Q: The target is a DUF1893 domain-containing protein from Bacillota, possibly just one domain of it.

Target sequence: MNQAMKKAKETFAQGNYTCVWCRDDELLTSKEAGLRPLLTRIREGKDLSGFYAADKIVGRAAAFLYVKLGAAGVYAPVMSRGAKELLAEYNIPAEADELTENIRNRQNTGLCPMECAVSSCGSPEAAYAAILEAIRKMQQK

Starting minibinder: QRSRELREFFRELYRFIRDFANGKIKSRQEVYMRADGLFDRLERLEDSGLFVDPRRERYARAMLEAIDRYAFNGDVAEAGRDFRRAQ

Computed backbone of the complex, before any changes:
């Protein structure tokens, strides 16, 4: 196991983080829910190329954003099969404790809205735009 | 004044705690999604200054953090039982 991946997983397991990112000895953490930690990093233009991530839940939406950010590897306790396949397509090693068919919404009544938003996307750029549009529409209410 | 929001938050929090402790939640994904939703609401309520007694905020946060940790470390139903015993 890569040392950065090991450190990310250990830090994640020892704390109450939603995600932990590690590259060499640089360690970044977040407790924000959903895609917000990833979207914040993209908006800031931060160069996170080559980082390893431990992330609480990874669906296709998060996977696309990890591709866009240049992740070198992703671990999640819960990952959708579509997310694992997507990361493999982009040659990003993916490890999960539990593979699930899809990521559900908070009410467990259907798919996560962000998963719906990216369902027909074929690239990280398209997915990012779709995610931003979905968020914009939800904020109009 | 958003005392209704605070009451609704604790009603949902208590329901989540009970459901987890009694093995009613069947997947780690559901635990995490419900916990994340409640963390978000907790942060918004804290930022709005609605916690008159900071002990209530600390309690809510501690419970959510504990549930996340228990769900991470085991089978979800077993984790709920272990969590209840630790109460």
């Amino acid at each position: 196991m890569n040392q950065a991946m090991k450190k990310a997983k250990e830090t994640f397991a020892q704390g109450n983080y939603t995600c932990v990112w590690c590259r060499d000895d640089e360690l970044l953490t977040s407790k924000e829910a959903g895609l917000r930690p990833l979207l914040t990093r993209i908006r800031e233009g931060k160069d996170l190329s080559g980082f390893y991530a431990a992330d609480k839940i990874v669906g296709r939406a998060a996977a696309f954003l990890y591709v866009k950010l240049g992740a070198a590897g992703v671990y999640a306790p819960v990952m959708s099969r579509g997310a694992k396949e997507l990361l493999a397509e982009y040659n990003i090693p993916a490890e999960a404790d539990e593979l699930t068919e899809n990521i559900r919404n908070r009410q467990n009544t259907g798919l996560c809205p962000m998963e719906c938003a990216v369902s027909s996307c074929g690239s990280p750029e398209a997915a990012y735009a779709a995610i931003l549009e979905a968020i914009r529409k939800m904020q109009q209410k | 004044q958003r005392s209704r929001e605070l009451r609704e938050f604790f009603r949902e929090l208590y329901r989540f705690i009970r459901d987890f402790a009694n093995g009613k939640i069947k997947s780690r994904q559901e635990v995490y999604m419900r916990a994340d939703g409640l963390f978000d609401r907790l942060e918004r309520l804290e930022d709005s200054g609605l916690f008159v007694d900071p002990r209530r905020e600390r309690y809510a946060r501690a419970m959510l953090e504990a549930i996340d940790r228990y769900a991470f470390n085991g089978d979800v139903a077993e984790a709920g039982r272990d969590f209840r015993r630790a109460q």

A: The structures and binding changes discussed here are a computational model's predictions, not observations.

Q: If you tried R28M and D40P in the binder, what outcome for binding would you anticipate?

A: A steep predicted decline. In the binder's second helix, R28 lies against target V78 and forms a salt bridge with target E98, while D40 pairs with target R36 and R106. The mutant has no reliable pose. Both charges disappear and proline tends to break helices, so either change could be responsible.

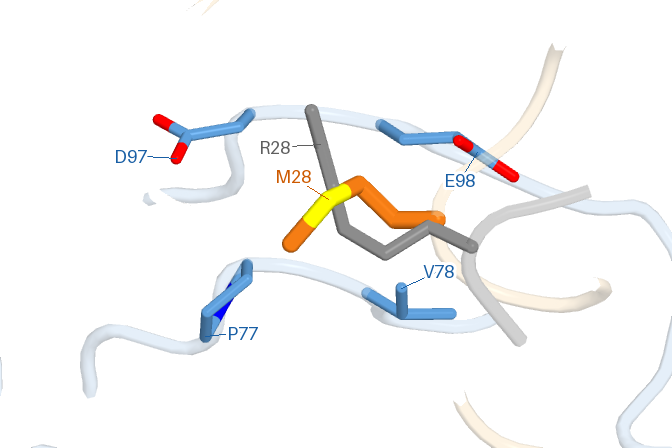
R28M near target V78 and E98, with the old side chain gray, the new one orange and target residues blue. In every panel, a dashed line is a polar contact in that particular model; the text goes by what most predictions agree on, which may be fewer bonds.

Q: Would F72I help or hurt the interaction?

A: Hurt, according to the model. F72, in the binder's third helix, rests on target F12, A13 and P77. The isoleucine mutant cannot be placed confidently, perhaps because a smaller, branched side chain covers this nonpolar patch poorly.

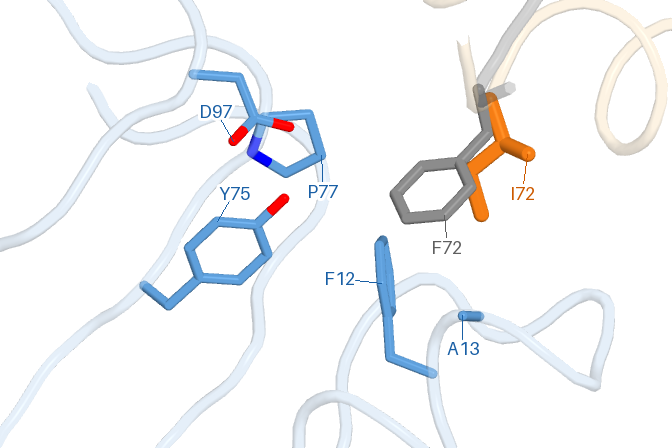
F72I beside target F12, A13 and P77.

Q: Will R28A with E30R let the binder engage the target more strongly?

A: No, much less strongly in the prediction. Alanine gives up the long side chain that reaches target V78 and E98, and position 30, which only grazes target N108, reverses its charge. No dependable pose emerges to separate these effects.

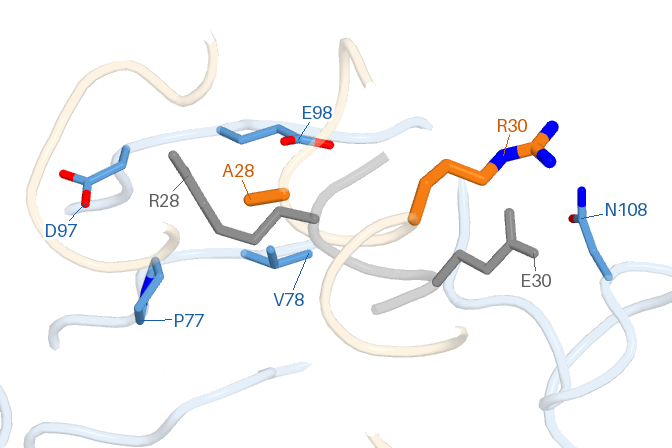
R28A and E30R with target V78, E98 and N108.

Q: Would E30Q alone leave the binder binding any differently?

A: Yes, it is predicted to bind far more strongly. Glutamine hydrogen-bonds to the backbone of target N105 and settles against N108. Its amide can donate a hydrogen bond, unlike charged glutamate, which probably suits this loop. Binder R69 also gains a bond to the target's G15 backbone. This mutant becomes the current lead.

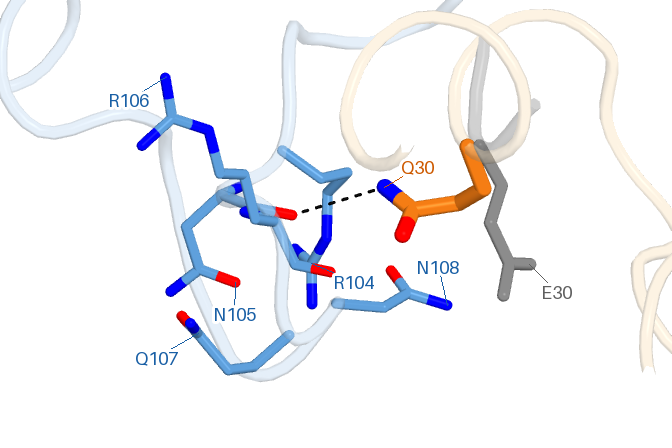
E30Q beside the target loop from R104 to N108.

Q: After R28K and F39L, does binding go down?

A: No, predicted binding goes up. K28 keeps the contact with target V78 but loses the E98 salt bridge. Further along the second helix, L39 meets target A33, whereas phenylalanine had no stable partner. Binder M33 moves from target R106 to I103 and C112, and binder D36 trades its salt bridge with target K56 for a bond to the G34 backbone. Better nonpolar packing may explain the gain, though neither change can take sole credit. Both are carried forward.

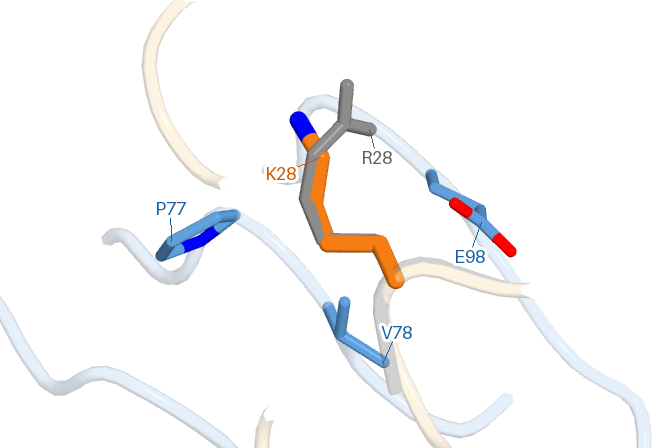
R28K near target P77, V78 and E98.

Q: What would you anticipate from D36N with A71L?

A: A large decline in computed binding. Binder D36 sits against target A33 and bonds to the G34 backbone, while asparagine only brushes that area. Binder Y32 also loses target P77, and binder E43 its packing against target A33 and R36. Position 71 makes no lasting target contact either way, though leucine could act indirectly.

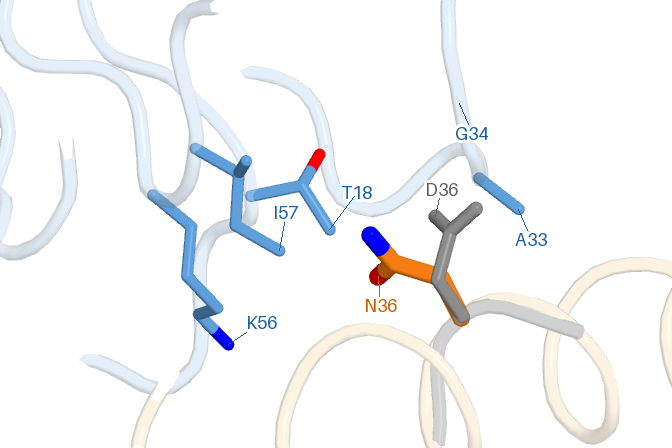
D36N near target A33, G34 and I57.

Q: Would Q30R plus M33F help or hurt?

A: Hurt badly, the model suggests. R30 loses glutamine's hold on target N105 and N108. F33 lies against target R104 and R106 instead of methionine's partners I57, I103 and C112. The pose shifts, taking binder Y32 off target P77 and V78. Possibly a rigid ring cannot fit where flexible methionine does, but both changes cost contacts.

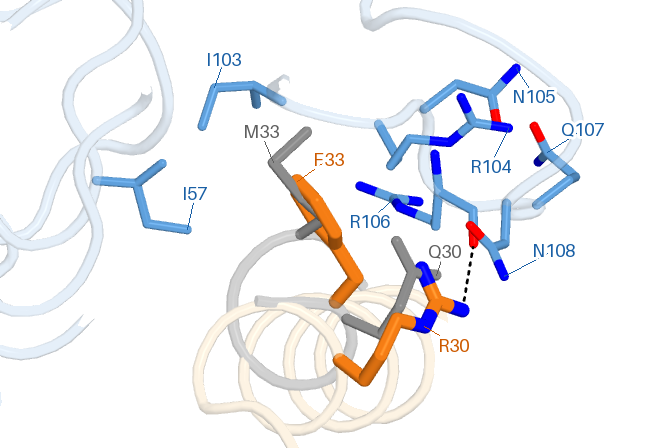
M33F and Q30R with target I57 and the stretch from I103 to N108.

Q: Will D36W with D68E make the binder engage more strongly?

A: No, far less strongly by prediction, and the pose becomes uncertain. Tryptophan may crowd target A33 and G34. In the third helix, glutamate keeps the charge that pairs D68 with target K56, but its extra length could spoil the geometry.

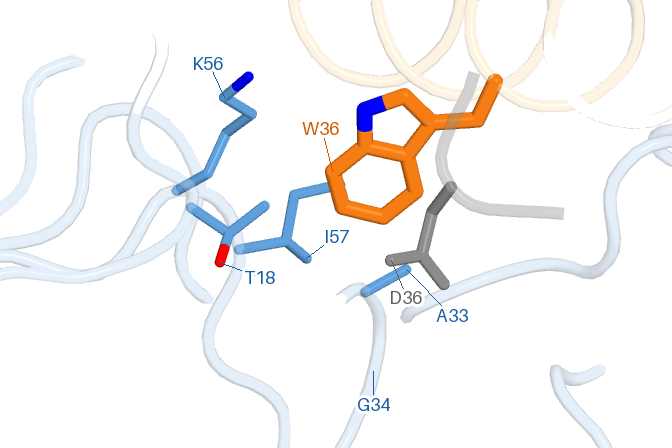
D36W near target A33, G34 and K56.

Q: Would Y32F bind any differently from the current lead?

A: Yes, much more weakly in the model. Both rings, in the binder's second helix, contact target K56, I57, P77 and V78. Elsewhere, binder M33 loses target I103 and C112, and binder D36 swaps its G34 backbone bond for the K56 salt bridge. The hydroxyl may help seat the helix, but the local contacts do not show how.

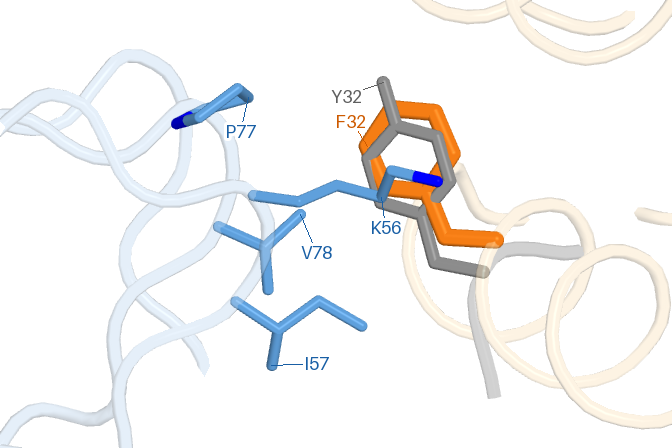
Y32F among target K56, I57, P77 and V78.

Q: Does binding drop after D36R and E43M?

A: Yes, it is predicted to drop sharply. The new arginine brings positive charge close to target R106. Methionine abandons E43's contacts with target E32, A33 and R36, including a backbone hydrogen bond and a salt bridge, and the pose shifts. Removing acids probably suits this arginine-bearing surface poorly.

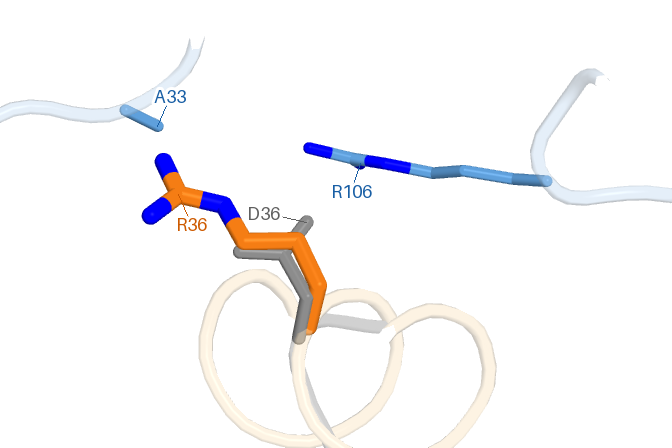
D36R near target A33 and R106, with the old binder superimposed on the new pose.

Q: What outcome would you expect for Q30M with F72Q?

A: A major predicted decline, with no trustworthy pose. Methionine cannot reproduce Q30's hydrogen bond to target N105, and glutamine puts a polar group where F72 covers target F12, A13 and P77. Either could be costly.

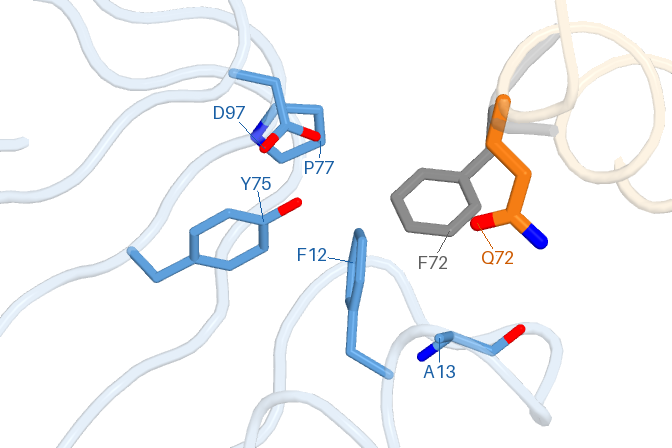
F72Q near target F12, A13 and P77, with the mutant superimposed on the earlier pose.

Q: Would G80A help or hurt?

A: Hurt, as modelled. This position in the binder's fourth helix has no consistent target contact with either residue, so the contacts do not explain the result.

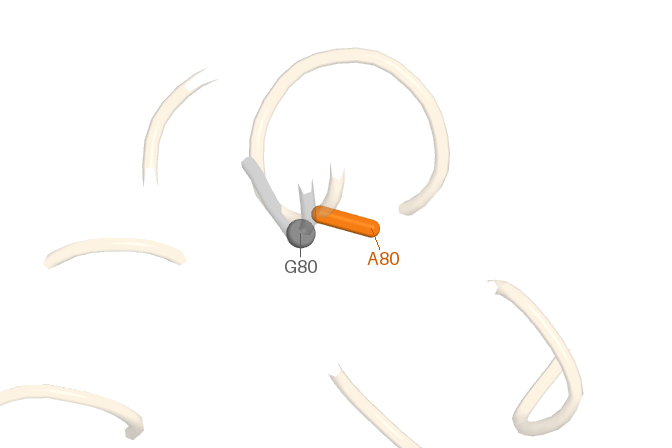
G80A, with no target residue near enough to draw.

Q: Will L39H let the binder engage more strongly?

A: No, modelled binding is far weaker. Histidine fails to keep leucine's contact with target A33. Binder M33 also loses target I103 and C112, and binder D36 its bond to target G34, suggesting that leucine helps position the whole helix.

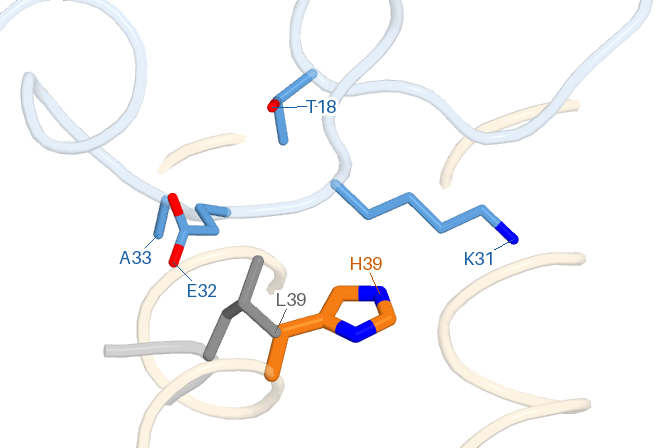
L39H near target K31, E32 and A33.

Q: Would L39Q bind any differently from the current lead?

A: Yes, much more weakly, the prediction says. Glutamine also misses target A33, as does binder D36 now, and binder M33 slips from target I103 and C112 to R106. Since phenylalanine and histidine make no stable contact either, the site seems to favor a medium-sized aliphatic side chain.

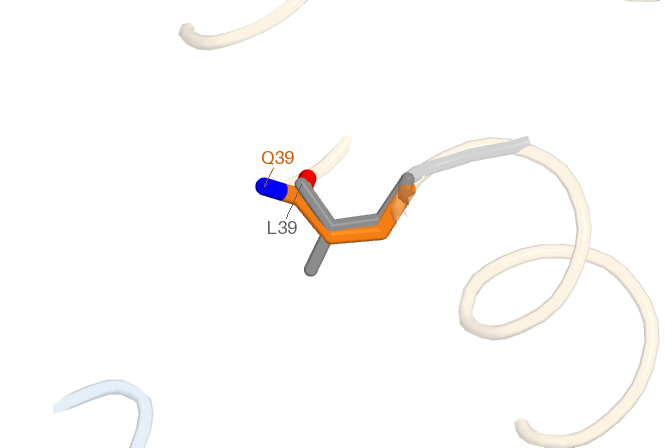
L39Q, with the old binder superimposed on the new pose and no target residue near enough to draw.

Q: After Y32E, does binding go down?

A: Yes, computed binding falls steeply, and no convincing pose remains. Glutamate might in principle pair with target K56, but it probably cannot replace a broad ring against nonpolar I57, P77 and V78.

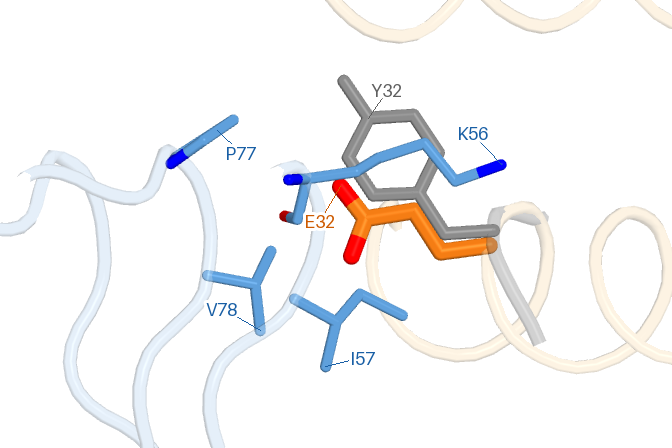
Y32E near target K56, I57, P77 and V78, with the mutant superimposed on the earlier pose.

Q: What would you anticipate from A35S with R69K?

A: A predicted improvement. In the second helix, alanine hardly reaches target K56, whereas serine's hydroxyl hydrogen-bonds to it. In the third, lysine keeps arginine's bonds to the backbone of target A13 and G15 but drops those to Q14 and N16. Binder Y32 loses target I57. The serine bond may outweigh these losses, though no mutant isolates it. Both changes join the current lead.

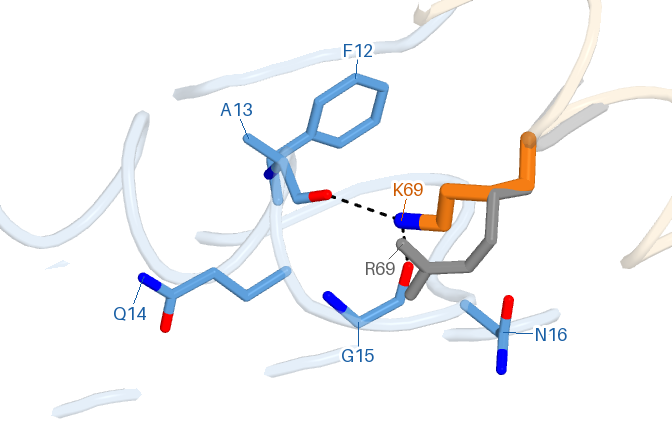
R69K beside target residues F12 to N16.

Q: Would F72I together with R84A help or hurt?

A: Hurt considerably, in the model. Isoleucine keeps target F12 but loses A13 and P77, while position 84 has no regular target partner before or after. Reduced coverage is a plausible cause, since F72I alone also scores as weaker in the starting design.

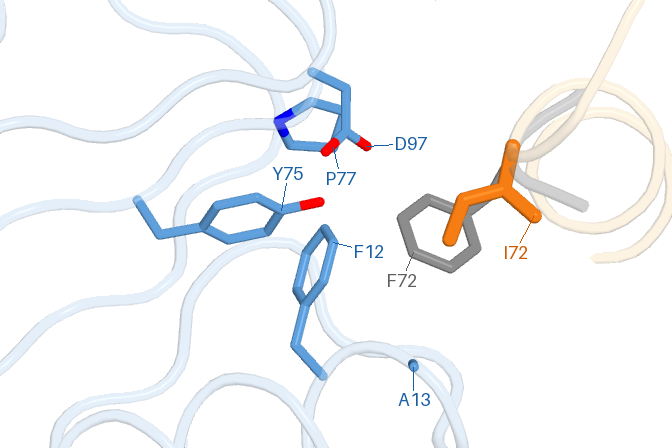
F72I near target F12, A13 and P77.

Q: Will M33L with F72L make the binder engage more strongly?

A: No, it is expected to bind less strongly. L33 keeps target I57 and adds R104 but loses I103 and C112. L72 keeps target A13 and P77 but loses F12. Leucine apparently lacks both methionine's reach and phenylalanine's breadth, though their shares of the loss are unknown.

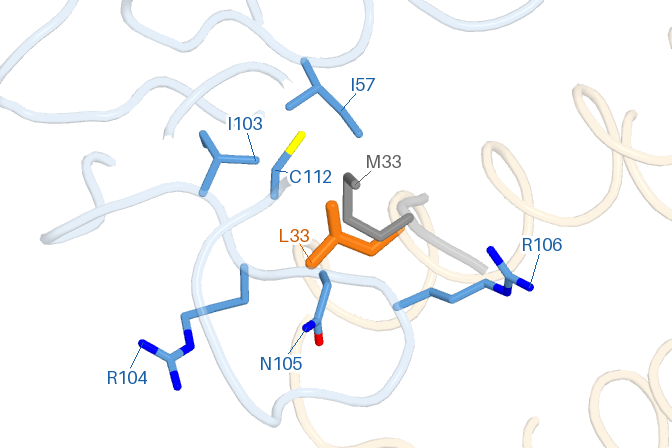
M33L near target I57, I103, R104 and C112.

Q: Would D36N alone bind any differently from the current lead?

A: Yes, far more weakly by prediction. Asparagine leaves target A33 and G34 to lie against and hydrogen-bond with R106. Binder Q29 gains a bond to target T100 and binder Y32 regains target I57, without making up the loss. The two side chains are similar in size, so aspartate's charge likely matters.

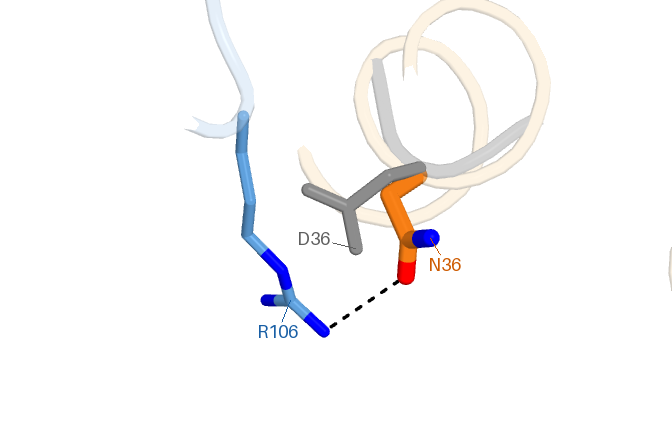
D36N beside target R106, with the old binder superimposed on the new pose.

Q: Which design is best overall?

A: The one carrying R28K, E30Q, A35S, F39L and R69K. It has a confidently modelled interface and is predicted to bind far better than the start.

Final sequence: QRSRELREFFRELYRFIRDFANGKIKSKQQVYMRSDGLLDRLERLEDSGLFVDPRRERYARAMLEAIDKYAFNGDVAEAGRDFRRAQ

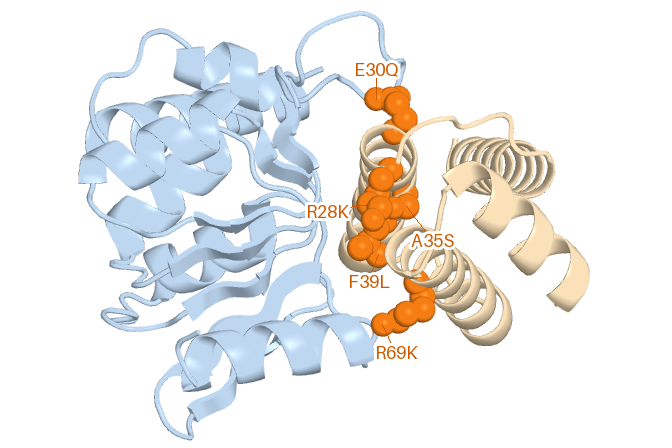
The final complex, with the target pale blue, the binder pale orange and side chains that differ from the start as orange spheres.

Q: What does this target want from a binder?

A: The predictions favor a second helix that combines nonpolar packing with well-placed polar groups. Binder Y32 covers target K56, P77 and V78, flexible M33 reaches I57, I103 and C112, and aliphatic L39 meets A33. Neutral amides at binder 29 and 30 bond to the target backbone between N102 and N105, while binder K28 rests on V78.

Acids appear to suit the other end of that helix, with binder D36 at the target's G34 backbone and binder E43 and D47 at target R36. Binder S35 and D68 engage target K56. The third helix also supplies aromatic F72 for target F12, A13 and P77, K69 for the A13 and G15 backbone, and E65 for N16 and K31.

The predictions argue against smaller side chains at binder 72, polar ones at 39, and replacing Y32, D36 or G80. Even Y32F and D36N fare badly. Arginine at 30, substitutes for M33 and proline at 40 also look unfavorable, though they appear only alongside other changes.